The target is an HTH arsR-type domain-containing protein from Halovivax, or possibly one domain of it.

Target sequence: MTGDERLRATVSALDDPTCRAILEALDEPTAAATLAERCDVSSSTVYRKLERLQRAGLVERRVVIRADFSQTVRYATTFDEISIGVDDLRAAQLAADGR

Starting minibinder sequence: QIQFHYNEEEGEYEFSYNPGEPFSKASLREMLDELERIVEGAPDPEIKALYRRHLRKLRRILERLPDGPEDEEARVNVLINVLAMRNFLRAAQQ

Predicted complex (target, then binder):
Amino acid sequence: MTGDERLRATVSALDDPTCRAILEALDEPTAAATLAERCDVSSSTVYRKLERLQRAGLVERRVVIRADFSQTVRYATTFDEISIGVDDLRAAQLAADGR
Amino acid sequence: QIQFHYNEEEGEYEFSYNPGEPFSKASLREMLDELERIVEGAPDPEIKALYRRHLRKLRRILERLPDGPEDEEARVNVLINVLAMRNFLRAAQQ
């Protein structure tokens, strides 16, 4: 993913109120069902938004696998703070221009 | 990139990853084949039966996936299960 594509994905995700609500709910690693309940959205909506957030690199999937092979899936943010400065904009433009 | 950590207190593996980790069905088949050979050599019949069952499940899931890049998350899930099984089996047999 180019720097321009990453910038667009981040901005697009943050422009979505449900994506923002999910990020706010992720104060610790959290299961999708819990996020759906906390954000008052359907499970299909939460999975779709989580996929979008993962593509933007804002959320990562965490899977615990136990000795009996049961699994627990949770999601966590990949960042504490997002900052976009003029240098970030220049870097994204250069990547776009090179392609 | 897949990061993993063994939680010895809970006896668990935790895998952290984002979509976009490339790997092929052919590579996963090879890993499943290797793991099956290791399982067939395990001396404990209860461990062997448990691992055979899970291997059959993982192989069924893998073979139903498209050949293309779709369902990347499901492929990663097969991968982390193979890695976890191998590590659990090694620990159980010392």
């Amino acid at each position: 993913m180019t720097g321009d594509e990453r910038l667009r994905a981040t901005v697009s995700a943050l422009d979505d109120p449900t994506c923002r609500a999910i990020l706010e709910a992720l104060d610790e690693p959290t299961a999708a069902a819990t996020l759906a309940e906390r954000c008052d959205v359907s499970s299909s909506t939460v999975y779709r938004k989580l996929e979008r957030l993962q593509r933007a690199g804002l959320v990562e999937r965490r899977v615990v696998i136990r000795a009996d092979f049961s699994q627990t899936v949770r999601y966590a943010t990949t960042f504490d703070e997002i900052s976009i400065g003029v240098d970030d904009l220049r870097a994204a433009q250069l990547a776009a221009d090179g392609r | 990139q897949i990061q993993f950590h063994y939680n010895e207190e809970e006896g668990e593996y935790e895998f952290s990853y984002n979509p976009g980790e490339p790997f092929s069905k052919a590579s996963l088949r090879e890993m499943l084949d290797e793991l099956e050979r290791i399982v067939e050599g395990a001396p404990d019949p209860e461990i062997k039966a448990l691992y055979r069952r899970h291997l059959r499940k993982l192989r069924r899931i893998l073979e139903r996936l498209p050949d293309g890049p779709e369902d990347e998350e499901a492929r990663v899930n097969v991968l982390i299960n193979v890695l976890a099984m191998r590590n659990f089996l090694r620990a159980a047999q010392q």

All structures and effects described here are computed predictions and may not reflect real binding.

## Variant 1

Q: The starting design is the first template for replacements. On binder strand 2, Glu14 rests against target Val64 and Ser16 grazes target Glu60, Arg61 and Arg62; on helix 2, Tyr51 meets target Phe69. Which way does predicted affinity move with Glu14→Tyr, Ser16→Thr and Tyr51→Arg?

A: Sharply downward, so the template stays. The model cannot place the binder reliably, leaving no contacts to explain the drop.

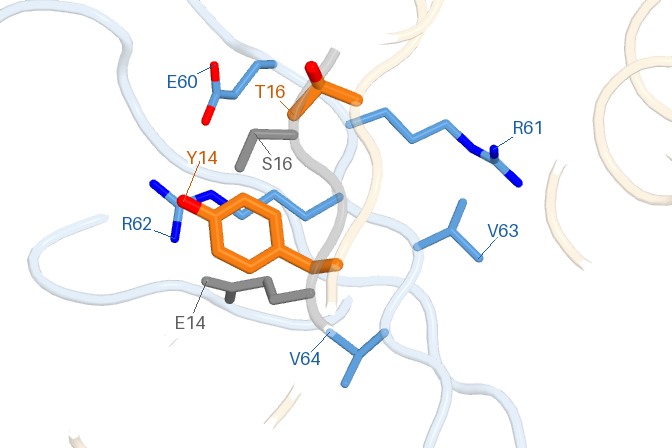
Glu14→Tyr and Ser16→Thr beside target Glu60 to Val64, with old side chains gray, new ones orange and target residues blue. Only one of the repeated predictions is pictured each time, with dashes for its possible hydrogen bonds; the text counts only contacts that most of the models share.

## Variant 2

Q: Binder Glu12 touches target Val64 and forms a salt bridge with Arg66, while Tyr13 hydrogen-bonds to target Ile65, backbone to backbone. How do Glu12→Ala, Tyr13→Val and Tyr51→His alter the modelled interaction?

A: They enhance it, and this becomes the template. Ala12 retains only the Arg66 contact, while Val13 and His51 keep their predecessors' partners. Binder Gly11 gains a backbone bond to target Ala67, and Phe88 reaches target Phe69. Smaller side chains may let the strands pair further.

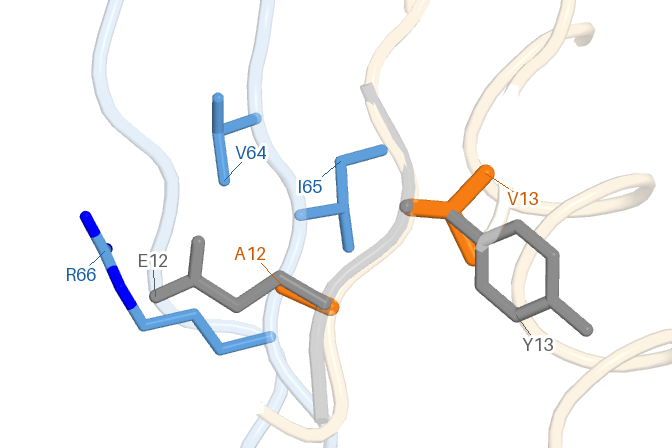
Glu12→Ala and Tyr13→Val with target Val64, Ile65 and Arg66.

## Variant 3

Q: Binder Gly11 pairs with target Ala67, and Pro19, in the loop after strand 2, touches target Gln54. Is predicted binding preserved with Gly11→Asn and Pro19→Met?

A: Preserved and improved, making this the template. Asn11 keeps the backbone bond, and Met19 lies against both Gln54 and Arg55. Its longer, flexible side chain plausibly covers more of that target helix.

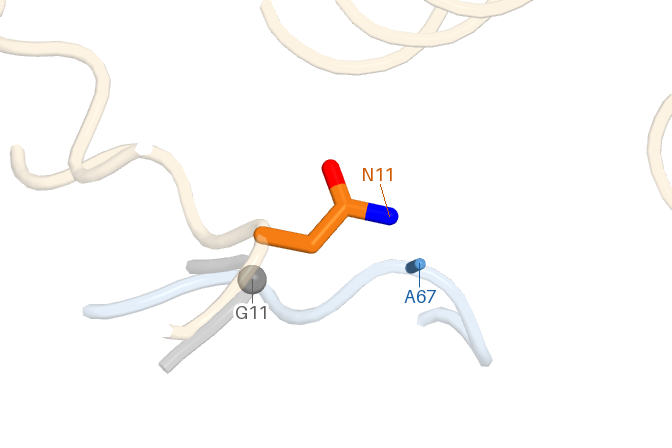
Gly11→Asn with target Ala67.

## Variant 4

Q: Binder Ala12 touches target Arg66, Glu14 touches Val64, and Phe88 on helix 3 lies against target Ile65, Arg66, Ala67 and Phe69. Are Ala12→Pro, Glu14→Lys and Phe88→Tyr expected to strengthen, weaken or preserve binding?

A: Weaken it greatly, by this estimate; the template stays. No dependable complex emerges. Proline may distort the pairing strand, and lysine may be unwelcome near the target's arginines.

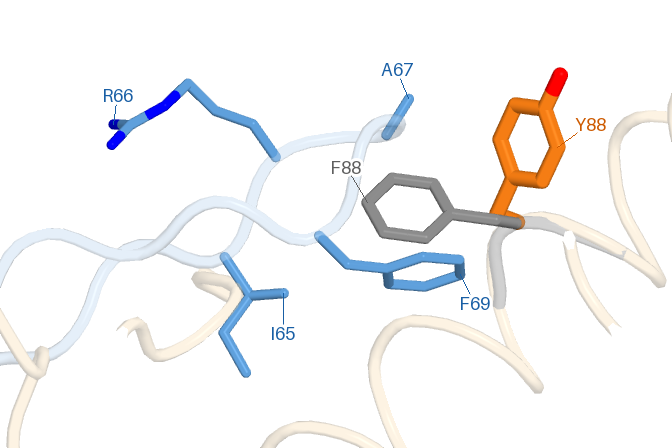
Phe88→Tyr, laid onto the template's pose, with target Ile65, Arg66, Ala67 and Phe69.

## Variant 5

Q: Binder Val13 pairs with target Ile65, His54 on helix 2 touches target Phe69, and Asn77 on helix 3 hydrogen-bonds to target Gln71. Do Val13→Arg, His54→Trp and Asn77→Tyr improve modelled complementarity?

A: No, predicted binding worsens, and the template stays. Arg13 and Trp54 keep their partners, but Tyr77 only brushes Gln71. Binder Asn11 and Ala12 lose target Ala67 and Arg66, suggesting that added bulk unseats that end of the strand.

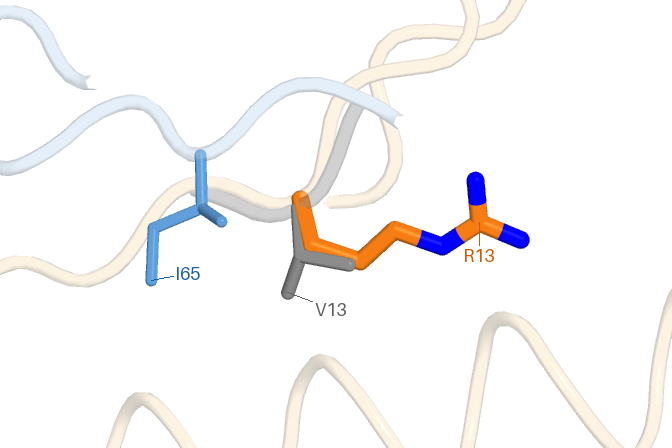
Val13→Arg with target Ile65.

## Variant 6

Q: Binder Glu14 touches target Val64. Phe15 pairs with target Val63 and touches Ile65; Tyr17 pairs with target Arg61 and covers it and Val63. Predict how Glu14→Asn, Phe15→Met and Tyr17→Gly shift affinity.

A: Affinity likely drops steeply; the template stays. The backbone bonds survive, but side-chain packing at all three positions fades. Binder Ser16 gains target Arg62 and Asn18 a hydrogen bond to Gln54, which Met19 loses. Strand pairing alone seems insufficient.

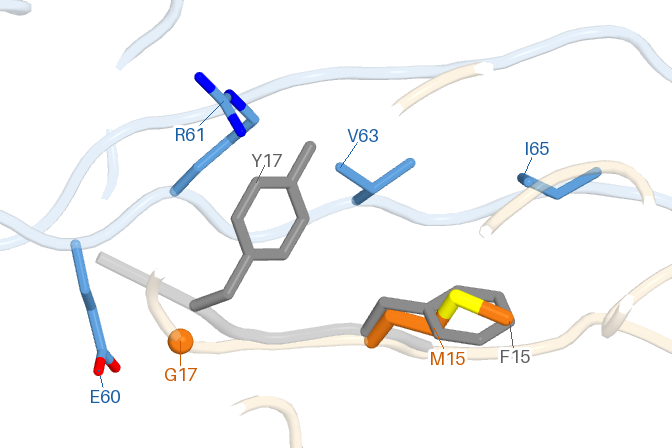
Phe15→Met and Tyr17→Gly with target Glu60, Arg61, Val63 and Ile65.

## Variant 7

Q: Binder Phe15 sits against target Ile65, and Glu73 on helix 3 forms a salt bridge with target Arg61. Which way does predicted affinity move with Phe15→Gln and Glu73→Tyr?

A: Far downward, so the template stays. Tyr73 touches target Glu51 and Arg61 and hydrogen-bonds to Gln54, but the salt bridge is gone. Gln15 loses Ile65, and binder Tyr17 loses Val63. Polar glutamine probably suits this hydrophobic patch poorly.

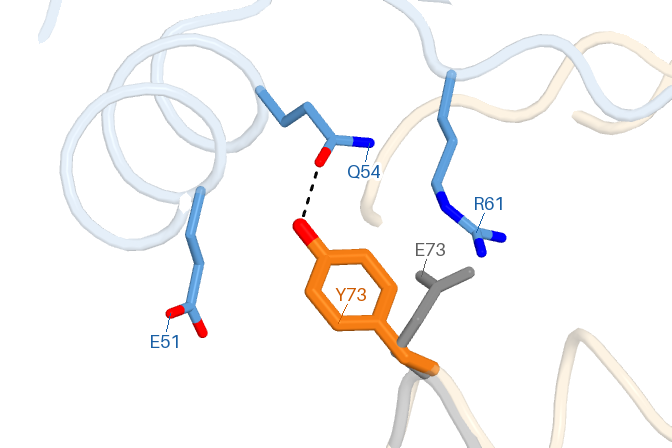
Glu73→Tyr with target Glu51, Gln54 and Arg61.

## Variant 8

Q: Binder Ala12, Val13 and His51 meet target Arg66, Ile65 and Phe69, respectively. How do Ala12→Ile, Val13→Tyr and His51→Trp alter the modelled interaction?

A: They diminish it greatly; the template stays. Those contacts persist and Ile12 adds target Val64, but binder Asn11 loses Ala67 and Phe88 loses Phe69. The gains of variant 2 are undone, again suggesting limited room here.

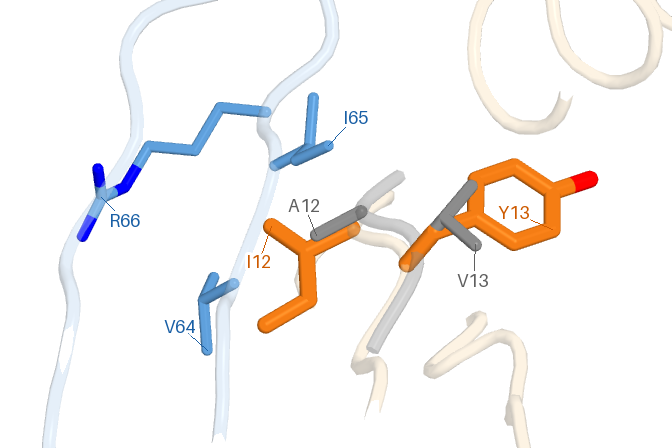
Ala12→Ile and Val13→Tyr with target Val64, Ile65 and Arg66.

## Variant 9

Q: Binder Glu14 touches target Val64, Ser16 skims target Glu60 to Arg62, and Ile80 on helix 3 covers target Val63 and Ile65. Is predicted binding preserved with Glu14→Arg, Ser16→Lys and Ile80→Ala?

A: No, it is much reduced; the template stays. Arg14 keeps Val64, and Lys16 reaches Glu60 but approaches positively charged Arg62. Ala80 hardly reaches Ile65, and binder Tyr17 loses Val63. Repulsion and lost hydrophobic cover may both contribute.

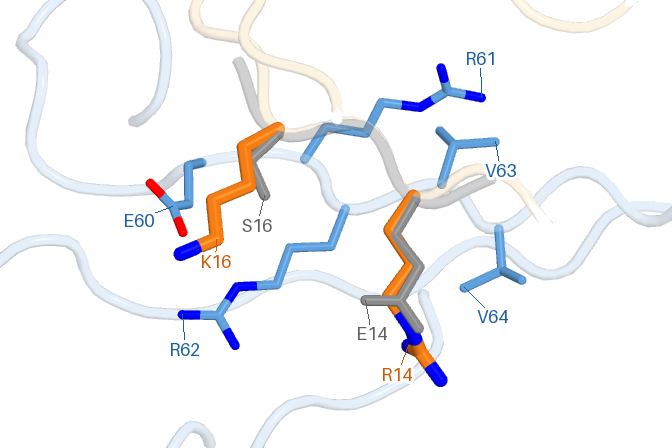
Ser16→Lys and Glu14→Arg with target Glu60 to Val64.

## Variant 10

Q: Binder loop residue Asn18 touches target Glu60 and has a backbone hydrogen bond to Gln54. Ile80 covers target Val63 and Ile65, while Leu35 on helix 1 has no lasting target contact. Are Asn18→Gln, Leu35→His and Ile80→Leu expected to strengthen, weaken or preserve binding?

A: Strengthen it, by this estimate, giving a new template. Gln18 keeps both interactions and adds target Gly57 and Thr78. His35 makes no lasting contact, Leu80 retains only Val63, and binder Tyr17 loses Val63. Glutamine's extra reach is a plausible, though not isolated, cause.

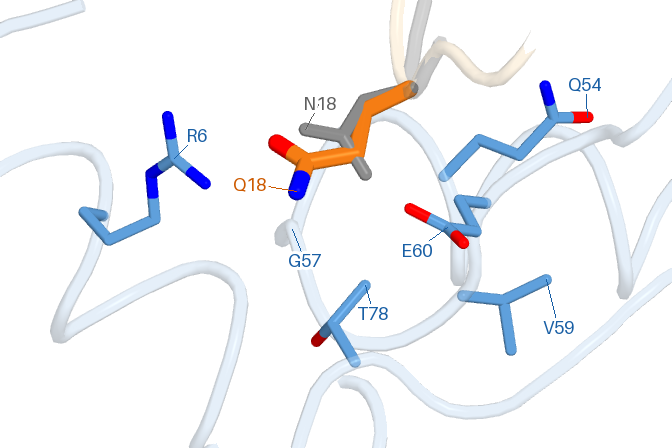
Asn18→Gln with target Gln54, Gly57, Glu60 and Thr78.

## Variant 11

Q: Binder Gln3 on strand 1 has no regular target partner, Glu73 bridges to target Arg61, and Phe88 covers target Ile65, Arg66, Ala67 and Phe69. Do Gln3→Arg, Glu73→Met and Phe88→Leu improve modelled complementarity?

A: No, predicted binding is about unchanged; the template stays. Arg3 forms a salt bridge with target Glu60, Met73 touches Arg61 without one, and Leu88 keeps only Ala67 and Phe69. Binder Phe15 gains packing against Val63, and Tyr17 a hydrogen bond to Arg61. Gains and losses may cancel.

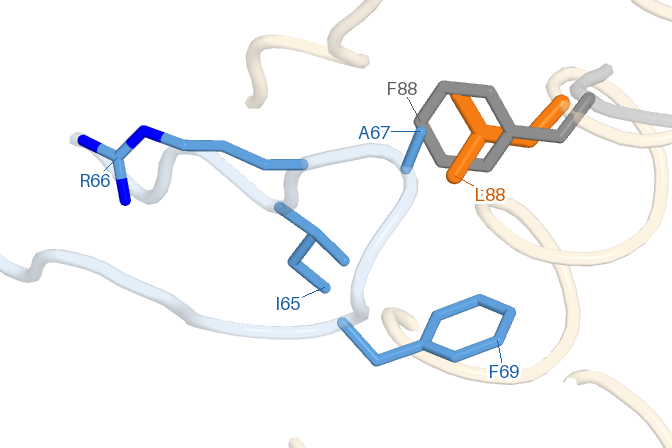
Phe88→Leu with target Ile65, Arg66, Ala67 and Phe69.

## Variant 12

Q: Binder loop residue Phe23 makes no consistent target contact, and His54 touches target Phe69. Predict how Phe23→Lys and His54→Gln shift affinity.

A: Affinity is likely about unchanged; the template stays. Lys23 also lacks a partner, and Gln54 still meets Phe69, so this contact apparently needs no ring on the binder's side.

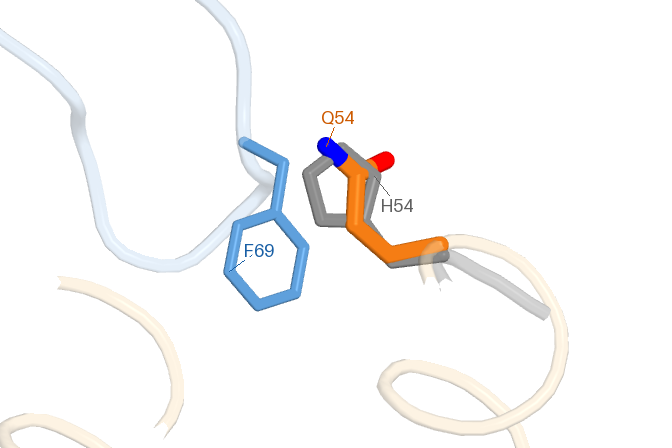
His54→Gln with target Phe69.

## Variant 13

Q: Binder His54 and Met85, the latter on helix 3, touch target Phe69, and Glu73 bridges to target Arg61. Which way does predicted affinity move with His54→Lys, Glu73→Thr and Met85→Pro?

A: Steeply downward; the template stays. The model finds no trustworthy arrangement. Proline may disrupt helix 3, although the other replacements could contribute.

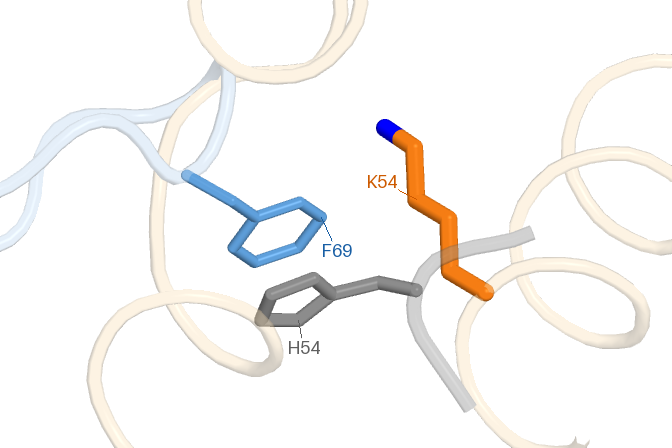
His54→Lys, laid onto the template's pose, with target Phe69.

## Variant 14

Q: Binder Gln3 and Phe4 on strand 1 lack lasting target contacts, while Phe88 covers target Ile65, Arg66, Ala67 and Phe69. How do Gln3→Arg, Phe4→Gln and Phe88→Leu alter the modelled interaction?

A: They leave it essentially unaltered; the template stays. Gln4 has no partner, Arg3 again bridges to target Glu60, and Leu88 gives up Ile65 and Arg66. The bridge may offset the smaller side chain, or neither may matter much.

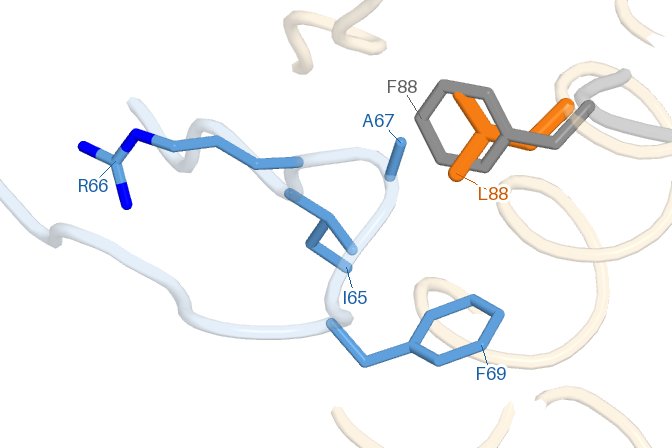
Phe88→Leu beside target Ile65, Arg66, Ala67 and Phe69.

## Variant 15

Q: Binder His54 touches target Phe69, whereas Ile38 on helix 1 and Pro66 in a loop have no regular target partners. Is predicted binding preserved with Ile38→Val, His54→Gln and Pro66→Ser?

A: Yes, essentially preserved; the template stays. Val38 and Ser66 form no lasting contacts, and glutamine again seems an adequate partner for Phe69.

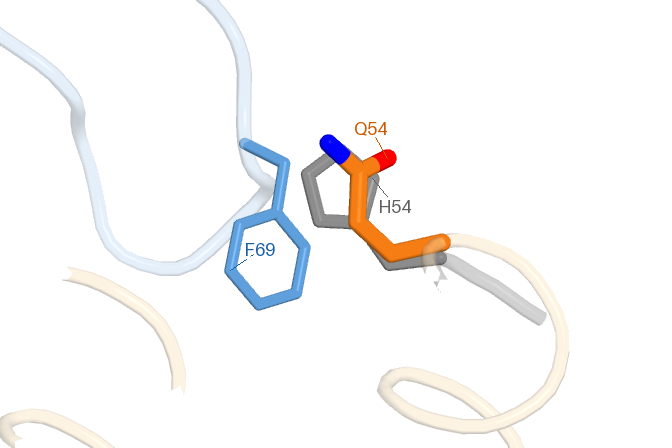
His54→Gln beside target Phe69.

## Variant 16

Q: Binder Phe15 touches target Ile65, Ser16 skims target Glu60 to Arg62, and Tyr17 lies along Arg61. Are Phe15→His, Ser16→Arg and Tyr17→Met expected to strengthen, weaken or preserve binding?

A: Weaken it greatly, by this estimate; the template stays. Strand pairing holds and Met17 keeps Arg61, but His15 trades Ile65 for Val63, and Arg16 presses against target Arg62. Binder Gln18 loses Gln54, Gly57 and Glu60, perhaps because repulsion displaces the loop.

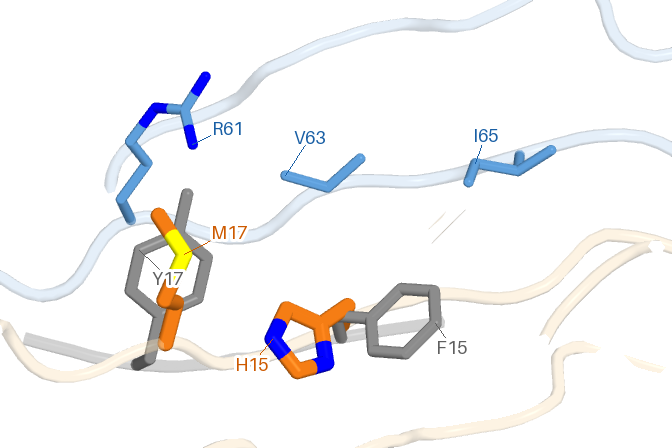
Phe15→His and Tyr17→Met with target Arg61, Val63 and Ile65.

## Variant 17

Q: Binder Tyr17 and Glu73 both engage target Arg61, while Gln18 bonds to target Gln54 and touches Gly57, Glu60 and Thr78. Do Tyr17→Trp, Gln18→Met and Glu73→Lys improve modelled complementarity?

A: No, predicted binding worsens greatly; the template stays. Trp17 adds target Val63, but Met18 loses the Gln54 bond, and Lys73 only grazes target Tyr47 and Arg61. Since neutral methionine was tolerated at 73 in variant 11, positive charge may cost more than the missing salt bridge.

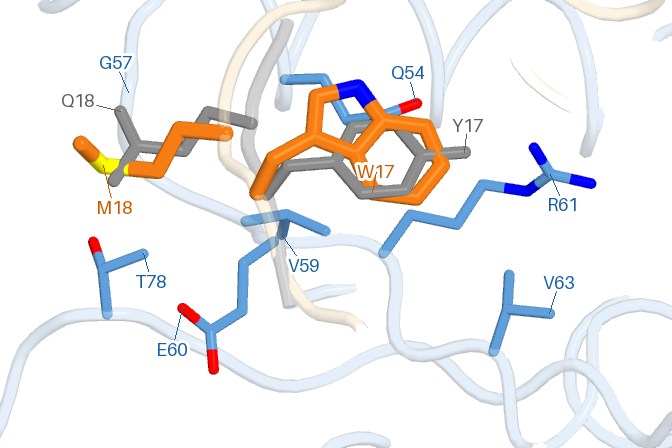
Gln18→Met and Tyr17→Trp with target Gln54, Gly57, Glu60, Arg61, Val63 and Thr78.

## Variant 18

Q: Binder Asn11 pairs with target Ala67, Phe15 touches target Ile65, and Met19 lies against target Gln54 and Arg55. Predict how Asn11→Gln, Phe15→Leu and Met19→Glu shift affinity.

A: Affinity likely drops sharply; the template stays. Leu15 keeps its contacts, but Gln11 loses the backbone bond and Glu19 disengages. Binder Tyr17 loses Arg61, and Gln18 its Gln54 bond. Both ends of the strand seem to loosen, outweighing a new salt bridge from binder Glu10 to target Arg74 and contact from Leu50 to target Asp68.

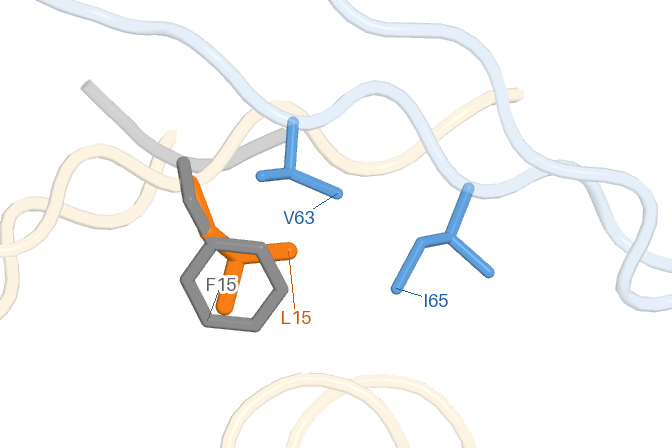
Phe15→Leu with target Val63 and Ile65.

## What the predictions favor

Variant 10 is the best design, predicted to bind far better than the start, with a confidently modelled interface. It carries Gly11→Asn, Glu12→Ala, Tyr13→Val, Asn18→Gln, Pro19→Met, Leu35→His, Tyr51→His and Ile80→Leu.

Final sequence: QIQFHYNEEENAVEFSYQMGEPFSKASLREMLDEHERIVEGAPDPEIKALHRRHLRKLRRILERLPDGPEDEEARVNVLLNVLAMRNFLRAAQQ

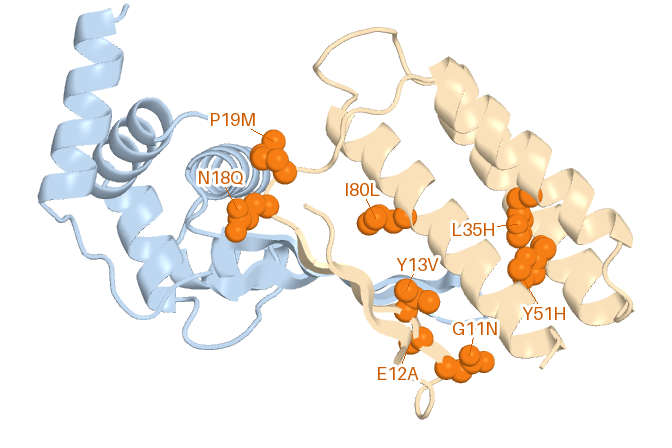
The final complex, with the target pale blue, the binder pale orange and side chains that differ from the start as orange spheres.

The predictions favor a binder strand whose positions 11, 13, 15 and 17 pair with the target backbone from Ala67 to Arg61. Compact side chains suit 12 and 13, and Glu14, Phe15 and Tyr17 appear worth keeping. In the next loop, Gln18 and Met19 supply the length to reach the target's surface around Gln54.

On the binder's helices, the model favors hydrophobic residues at 80, 84, 85 and 88 over target Val63, Ile65 and Phe69, with Leu50, His51 and histidine or glutamine at 54 also around Phe69. Asn77 and Asn81 offer hydrogen bonds to target Gln71, while acidic Glu72 and Glu73 complement target Arg55 and Arg61.

The predictions disfavor positive charge at binder positions 14, 16 and 73, polar side chains at 15, combined bulk at 12, 13 and 51, and proline within the pairing strand or helix 3. Because replacements always came in groups, each of these preferences is an inference.